# Fitting a nanobody to a surface both oily and charged

How can one binder cover hydrophobic side chains while satisfying the charged groups beside them? That is the problem posed by the C-type lysozyme inhibitor domain-containing protein of Thiolapillus brandeum, where leucine, valine and isoleucine lie on strands among arginines and lysines. All structures and outcomes here come from computation, with no experimental measurement.

Target sequence: MIRKGLPILALAALMGGCSAMPPARQIHYRCDNDYPLRVELDGQQARIHLHDRTLVLPRRPDMKGERYVSDDRQQLFLRKGDQAVLAVSAGHGILRCTEVP

Starting nanobody: QVQLVETGGGLVQAGGSLRLSCAASGNISNIYQMGWYRQAPGKQRELVAAIYPFGLTDYADSVQGRFTISRDNAKNAVYLQMNSLTPEDTAVYFCNALEPRGRGSSGSYDYWGQGTQVTVSS

Predicted starting complex, target first:
Amino acid sequence: MIRKGLPILALAALMGGCSAMPPARQIHYRCDNDYPLRVELDGQQARIHLHDRTLVLPRRPDMKGERYVSDDRQQLFLRKGDQAVLAVSAGHGILRCTEVP
Amino acid sequence: QVQLVETGGGLVQAGGSLRLSCAASGNISNIYQMGWYRQAPGKQRELVAAIYPFGLTDYADSVQGRFTISRDNAKNAVYLQMNSLTPEDTAVYFCNALEPRGRGSSGSYDYWGQGTQVTVSS
Repeated sequence: MIRKGLPILALAALMGGCSAMPPARQIHYRCDNDYPLRVELDGQQARIHLHDRTLVLPRRPDMKGERYVSDDRQQLFLRKGDQAVLAVSAGHGILRCTEVP
Repeated sequence: QVQLVETGGGLVQAGGSLRLSCAASGNISNIYQMGWYRQAPGKQRELVAAIYPFGLTDYADSVQGRFTISRDNAKNAVYLQMNSLTPEDTAVYFCNALEPRGRGSSGSYDYWGQGTQVTVSS
């Protein structure tokens, strides 16, 4: 059951014509209580790696700042400069985060 | 439950200023965003200013530099100072608050005031 060339060859055409998806930018944060946070940004969404799961939050282009908000609006990741805020539902709390090199 | 009450709307001439206030009551311990939306006739409601935990703020391009959002934690109130108003700022302005809810929680996580009219005459 070999994948046909369309996924590979058509992806090459997509990469050539529509440009390949740029590599996700990886950013590391130190948050409250020294909690480490690793975030991947690809221009359309943020992938936020917690110790027990990964959140995928769509970008919302409604403001100057970088806002990433779940569809049910219960989870938010906001970036502004080297600062970020992560708000997670279900008692996970609100974390202040600072980018680390 | 959170209740939001807006005040401060009215009629003002172009170039003038208004200050909107939004008082929040009820259980506000987990509010992570408060903000102001506006809706002009025939247009979609848009977020124009937001305030987040730790004093971070953000604005829509159309109001940056003219509007300032602030918070008074002692009064549980959020303010929108609107300067250099133009007729394009005419809208109903709504205060909004976001509170994350846990799994199985009931009630709204997205609270709205009733709105206050701002009319900017030329």

Numbering is sequential along each chain and follows no antibody scheme. Each round mutates the nanobody and compares the result with the parent, the best design so far.

## The CDR1 and CDR2 loops

Round 1. What happens when p.Tyr32His in CDR1 joins p.Ala50Phe and p.Phe54Glu in CDR2?

Prediction: Affinity is much lower. In the parent, Tyr32 hydrogen-bonds to the backbone of target Arg73 and lies against Leu76, Ala87 and Ile94. Ala50 grazes target Met63, and Phe54 rests on target Ile94 and Arg96. The variant cannot be placed reliably, and no mutation can be singled out.

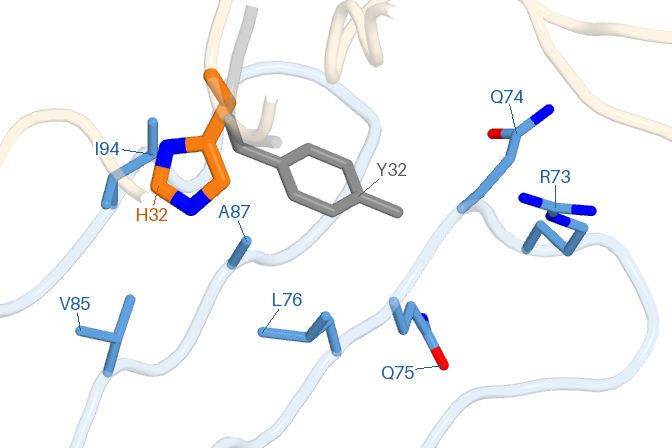
The p.Tyr32His variant overlaid on the parent's pose near target Arg73, Leu76 and Ile94, with the old side chain gray, the new one orange and target residues blue. The close-ups each come from a single predicted structure, whose polar contacts are dashed; a bond that most other predictions lack is treated as absent in the text.

Round 2. How does p.Phe54Asp fare alone in CDR2?

Prediction: Again affinity is far lower, with no dependable binding geometry. Aspartate might seem a natural partner for target Arg96, but the parent's hydrogen bond there uses its backbone. The ring probably matters because it covers Ile94 and the arginine's hydrocarbon stem.

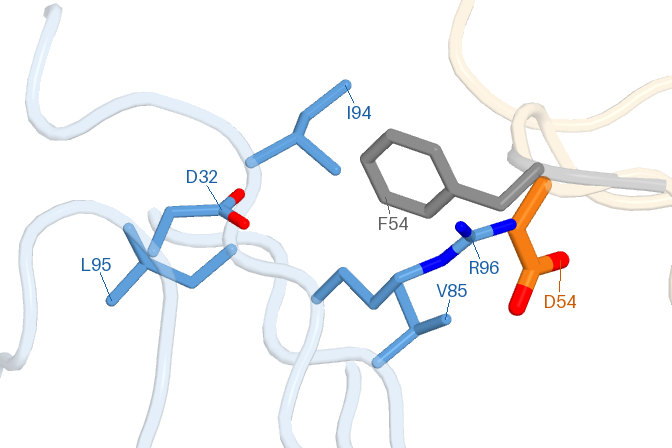
The p.Phe54Asp variant overlaid on the parent's pose near target Val85, Ile94 and Arg96.

Round 3. What about the neutral counterpart, p.Phe54Asn?

Prediction: Affinity is much lower here too, and placement remains uncertain. Charge alone therefore seems not to explain round 2. Both small polar residues lack the broad face that phenylalanine offers target Ile94 and Arg96.

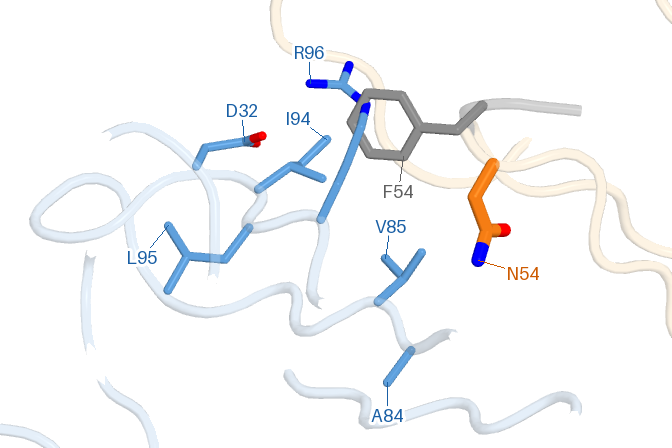
The p.Phe54Asn site with target Val85, Ile94 and Arg96.

Round 4. What does p.Tyr52Ser, also in CDR2, do?

Prediction: It leaves affinity far lower. Tyr52 hydrogen-bonds to target Arg67 while covering Leu76 and Leu78, whereas the serine variant finds no convincing position. Serine keeps a hydroxyl but presumably lacks the reach and bulk for either job.

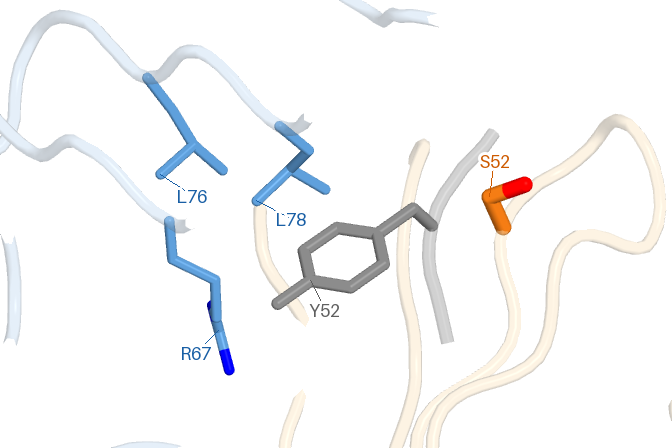
The p.Tyr52Ser site with target Arg67, Leu76 and Leu78.

## The CDR3 loop, with CDR1

Round 5. What follows from p.Pro100Leu in CDR3?

Prediction: Affinity is higher, and this variant becomes the parent. Proline rests only on target Ser89, while leucine also reaches Gln74, Ala87, Val88, Gly93 and Ile94. Covering this largely nonpolar patch apparently outweighs the loss of hydrogen bonds from binder Gln33 to Arg67 and from the Phe54 backbone to Arg96.

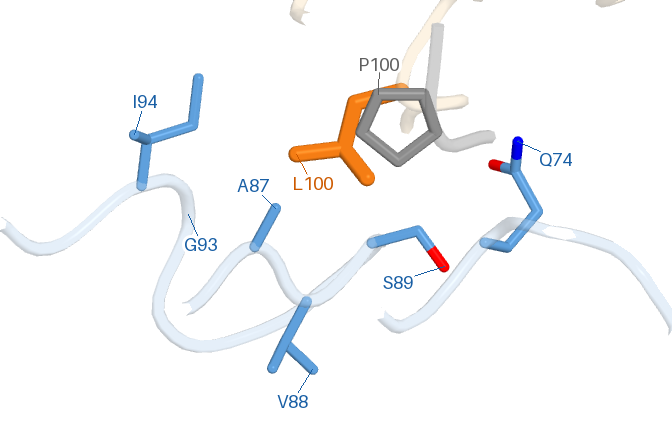
The p.Pro100Leu site with target Gln74, Ala87, Val88, Ser89 and Ile94.

Round 6. How does the nearby p.Leu98Trp compare?

Prediction: Affinity is essentially unchanged, so the parent stays. Tryptophan keeps leucine's contact with target Arg73 and adds Val69, but binder Tyr109 loses its hydrogen bond to the backbone of target Asp72. Gain and loss may cancel.

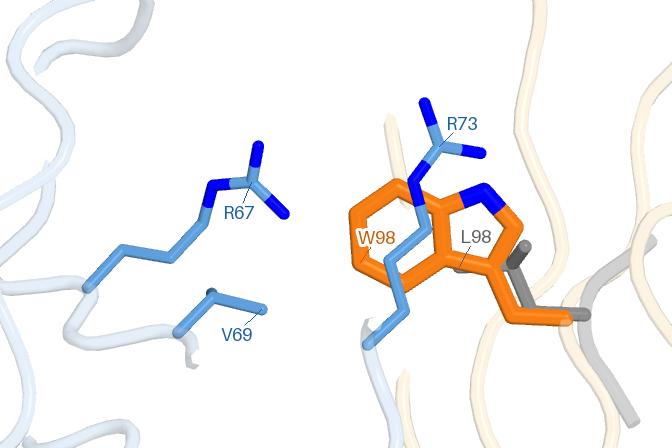
The p.Leu98Trp site with target Arg67, Val69 and Arg73.

Round 7. And p.Arg101Phe, further along CDR3?

Prediction: Much lower affinity results, without a trustworthy model of the complex. Arg101 leans on target Gln74 and makes backbone hydrogen bonds with Gln74 and Ala90. Phenylalanine could in principle keep those bonds, so perhaps its rigid ring disturbs the loop, or the positive charge matters.

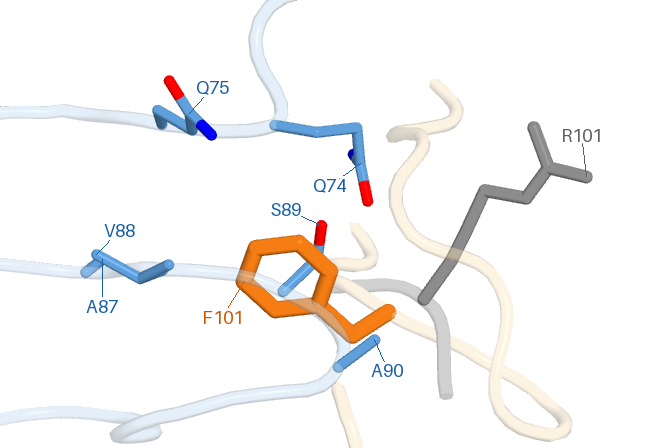
The p.Arg101Phe variant overlaid on the parent's pose near target Gln74, Ser89 and Ala90.

Round 8. What comes of p.Gln33Glu in CDR1 with p.Ser106Arg and p.Gly107Arg in CDR3?

Prediction: Affinity is higher, and all three pass into the new parent. Their own contacts do not explain why. Gln33 brushes target Arg67 and Leu76, Glu33 brushes only Arg67, and positions 106 and 107 make no lasting contact before or after. Elsewhere, binder Arg101 gains a salt bridge to target Asp72 and binder Asp58 settles against Gly65, suggesting an indirect effect.

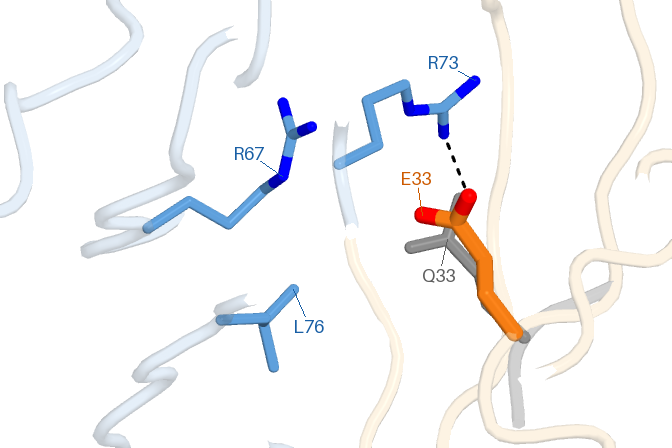
The p.Gln33Glu site with target Arg67, Arg73 and Leu76.

Round 9. What does p.Ser108Ile in CDR3 bring?

Prediction: Affinity ends up far lower. Serine has no regular partner, while isoleucine meets target Gln74 and hydrogen-bonds to it through its backbone. However, binder Tyr32 loses its bond to Arg73, Tyr52 leaves Leu76, and Pro53 leaves Ile94. The new contact seems to displace more valuable ones.

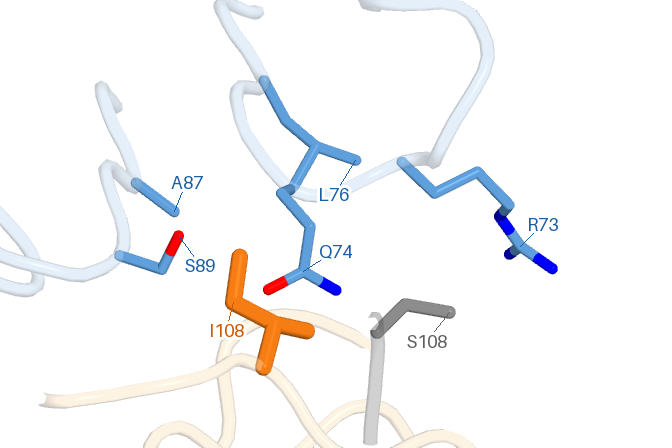
The p.Ser108Ile site near target Arg73, Gln74 and Leu76, with the parent overlaid on the variant's pose.

## The CDR2 strand and tip, with CDR3

Round 10. What is the effect of p.Asp58Asn in CDR2?

Prediction: Affinity is lower. Like aspartate, asparagine touches target Met63 and Gly65 and hydrogen-bonds to the Gly65 backbone. Binder Glu33 gains a salt bridge to Arg67, and Ala50 and Leu56 add contacts, but Arg101 loses its links to Asp72 and Ala90. Those losses may matter, as may removing a negative charge near target Lys64 and Arg67.

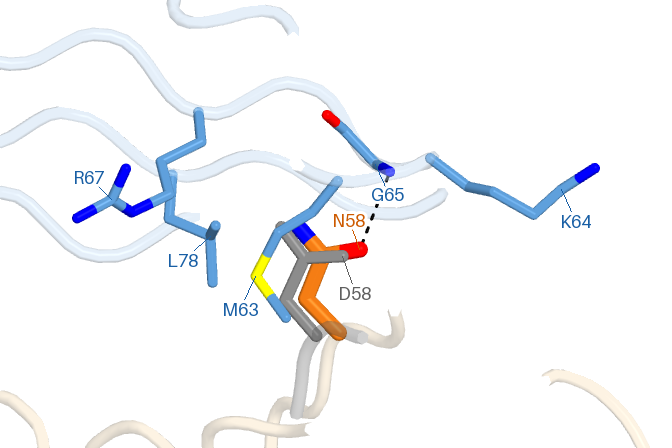
The p.Asp58Asn site with target Met63, Lys64, Gly65 and Arg67.

Round 11. And if the charge stays, with p.Asp58Glu?

Prediction: Affinity is much lower, and no reliable complex emerges. Glutamate's extra methylene probably spoils the close fit against target Met63 and Gly65. Together, these rounds suggest that both length and charge count.

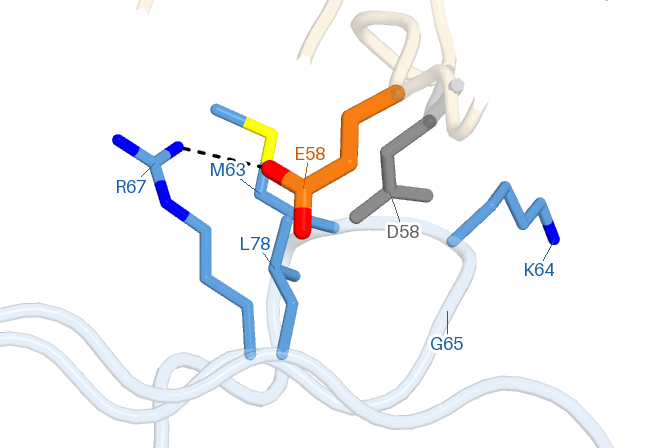
The p.Asp58Glu site with target Met63, Lys64, Gly65 and Arg67.

Round 12. How do p.Phe54Asn, p.Asp58Asn and p.Leu98Trp behave together?

Prediction: The combination has far lower affinity. Asn54 keeps target Val85 and Arg96 but gives up the parent's contacts with Ile94 and Leu95. Asn58 only skims Lys64 and Gly65, while Trp98 adds Arg67 to Arg73. Binder Tyr37 also loses its hydrogen bond to Arg73. The result agrees with both asparagines faring poorly alone.

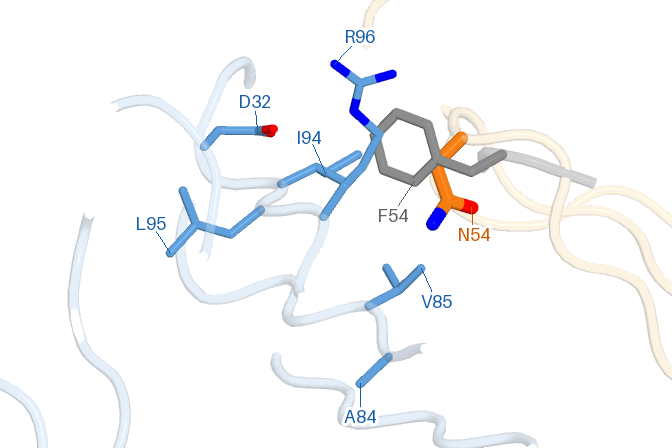
The p.Phe54Asn site with target Val85, Ile94, Leu95 and Arg96.

Round 13. What if p.Phe54Asn and p.Asp58Asn accompany p.Ser108Ile instead?

Prediction: Affinity is lower than the parent's. Asn54 again abandons target Ile94 and Leu95, Asn58 keeps the aspartate's contacts and adds Leu78, and Ile108 reaches Gln74 and Leu76. Binder Tyr32 and Tyr37 lose their bonds to Arg73. The penalty is milder than for p.Ser108Ile alone, for reasons the contacts leave unclear, so these effects do not simply add.

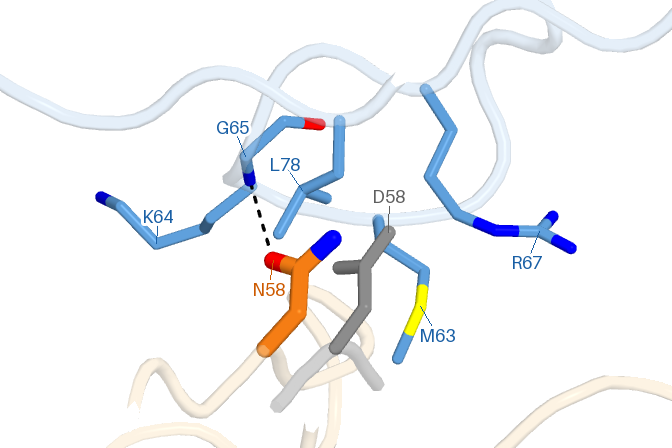
The p.Asp58Asn site with target Met63, Gly65 and Leu78.

Round 14. What does p.Pro53Asn do at the CDR2 tip?

Prediction: Affinity is far lower, and the variant's position is unresolved. Pro53 sits against target Val85 and Ile94. Asparagine likely suits those hydrophobic partners poorly, and it may loosen the turn that presents binder Phe54.

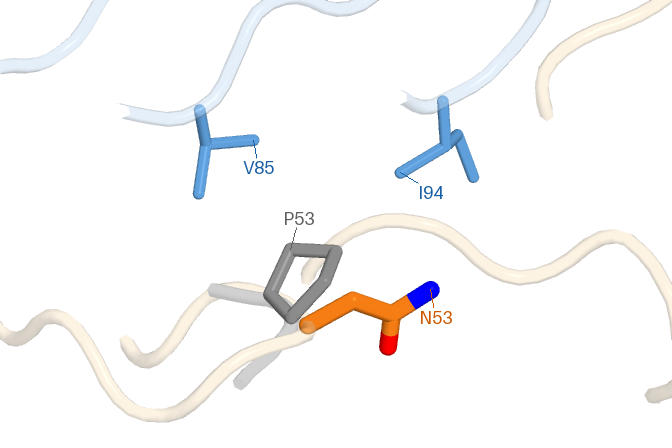
The p.Pro53Asn variant overlaid on the parent's pose near target Val85 and Ile94.

## CDR3 and CDR2 across the target's strands

Round 15. What results from p.Leu98Trp, p.Gly102Arg and p.Ser108Ile, all in CDR3?

Prediction: Much lower affinity accompanies a repositioned nanobody. Residue 98 trades target Arg73 for Leu76, and residue 102 loses its faint contact with Ala90. The previously unengaged position 108 now spreads over Gln74, Leu76, Ala87, Val88 and Ser89. Binder Tyr32 and Tyr37 both release Arg73, which the added coverage apparently cannot offset.

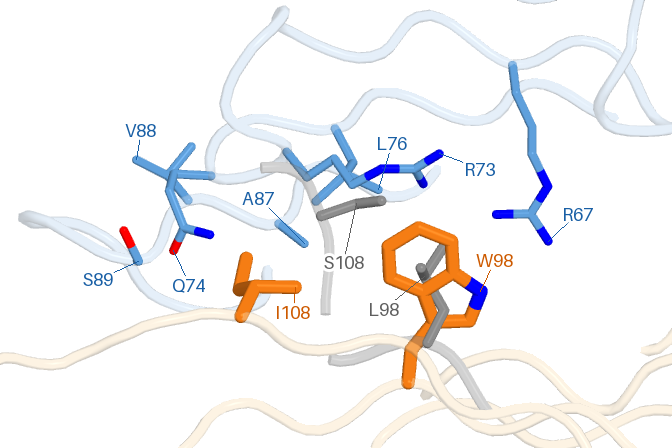
The p.Ser108Ile and p.Leu98Trp sites near target Arg73, Gln74 and Leu76, with the parent overlaid on the variant's pose.

Round 16. What about p.Asp58Asn with the CDR3 mutations p.Ser105Arg and p.Ser108Ile?

Prediction: Affinity is again far lower, and the nanobody moves. Asn58 keeps target Met63 and the Gly65 hydrogen bond but sits less snugly against Gly65. Where the serines had no stable partners, Arg105 grazes Ser89 and Ile108 meets Gln74 and Leu76. As in every Ile108 variant, binder Tyr32 loses its bond to Arg73, hinting at a shared cause.

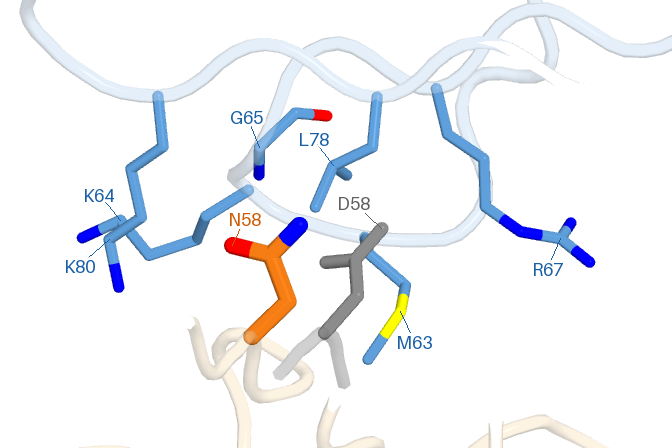
The p.Asp58Asn site with target Met63, Lys64 and Gly65.

Round 17. How does p.Leu56Phe in CDR2 fare?

Prediction: Affinity is higher, making this the new parent. Phenylalanine keeps leucine's contacts with target Leu78 and Val85 and extends to Lys80 and Gln83, plausibly covering their hydrocarbon portions. Binder Asn96 gains a hydrogen bond to Arg73, although Asp58 eases away from Gly65 while still bonding to its backbone.

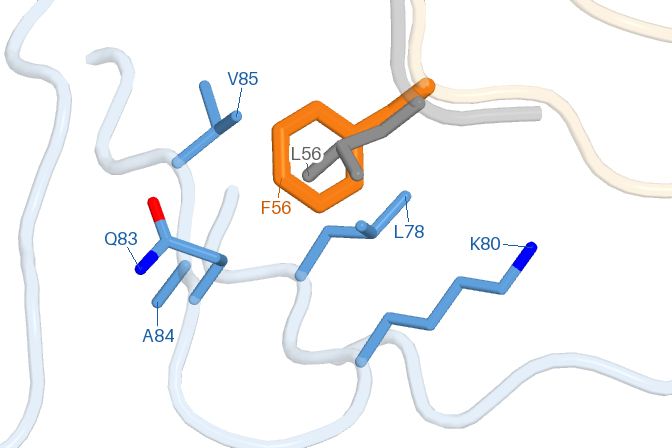
The p.Leu56Phe site with target Leu78, Lys80, Gln83 and Val85.

## The whole interface

The best design carries p.Gln33Glu, p.Leu56Phe, p.Pro100Leu, p.Ser106Arg and p.Gly107Arg. Its predicted affinity is much higher than the starting nanobody's, and its interface is modelled with confidence.

Final sequence: QVQLVETGGGLVQAGGSLRLSCAASGNISNIYEMGWYRQAPGKQRELVAAIYPFGFTDYADSVQGRFTISRDNAKNAVYLQMNSLTPEDTAVYFCNALELRGRGSRRSYDYWGQGTQVTVSS

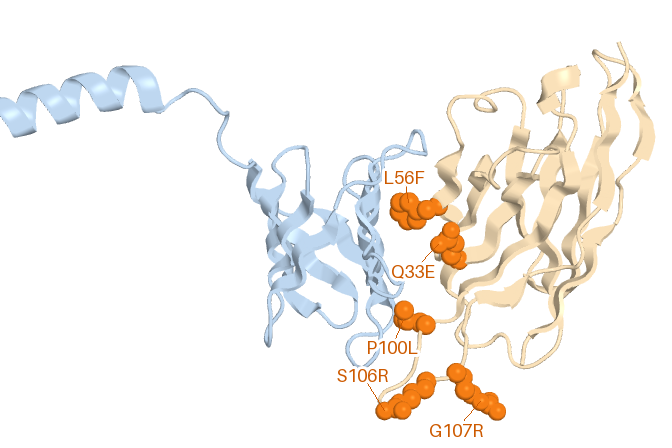
The final complex, with the target pale blue, the binder pale orange and side chains that differ from the start as orange spheres.

What does this target want? The predictions favor nonpolar cover for its strands, centred on Leu76, Leu78, Val85, Ala87 and Ile94. The binder supplies it through aromatic rings at 32, 52, 54 and 56, proline at 53 and leucine at 100.

Around that core, they favor short, acidic Asp58 by the target's Met63 to Gly65 loop, and Arg101 beside target Gln74. Target Arg73 stays held by binder Tyr32, Tyr37, Asn96 and Asp110, while binder Asp61 pairs with target Lys64. Glu33, Arg106 and Arg107 are supported only as a group, and position 98 tolerates leucine or tryptophan.

The predictions argue against small polar residues at 52 to 54, asparagine or glutamate at 58, phenylalanine at 101 and isoleucine at 108. An added contact appears worthwhile when it leaves the hydrophobic core and the hold on Arg73 intact.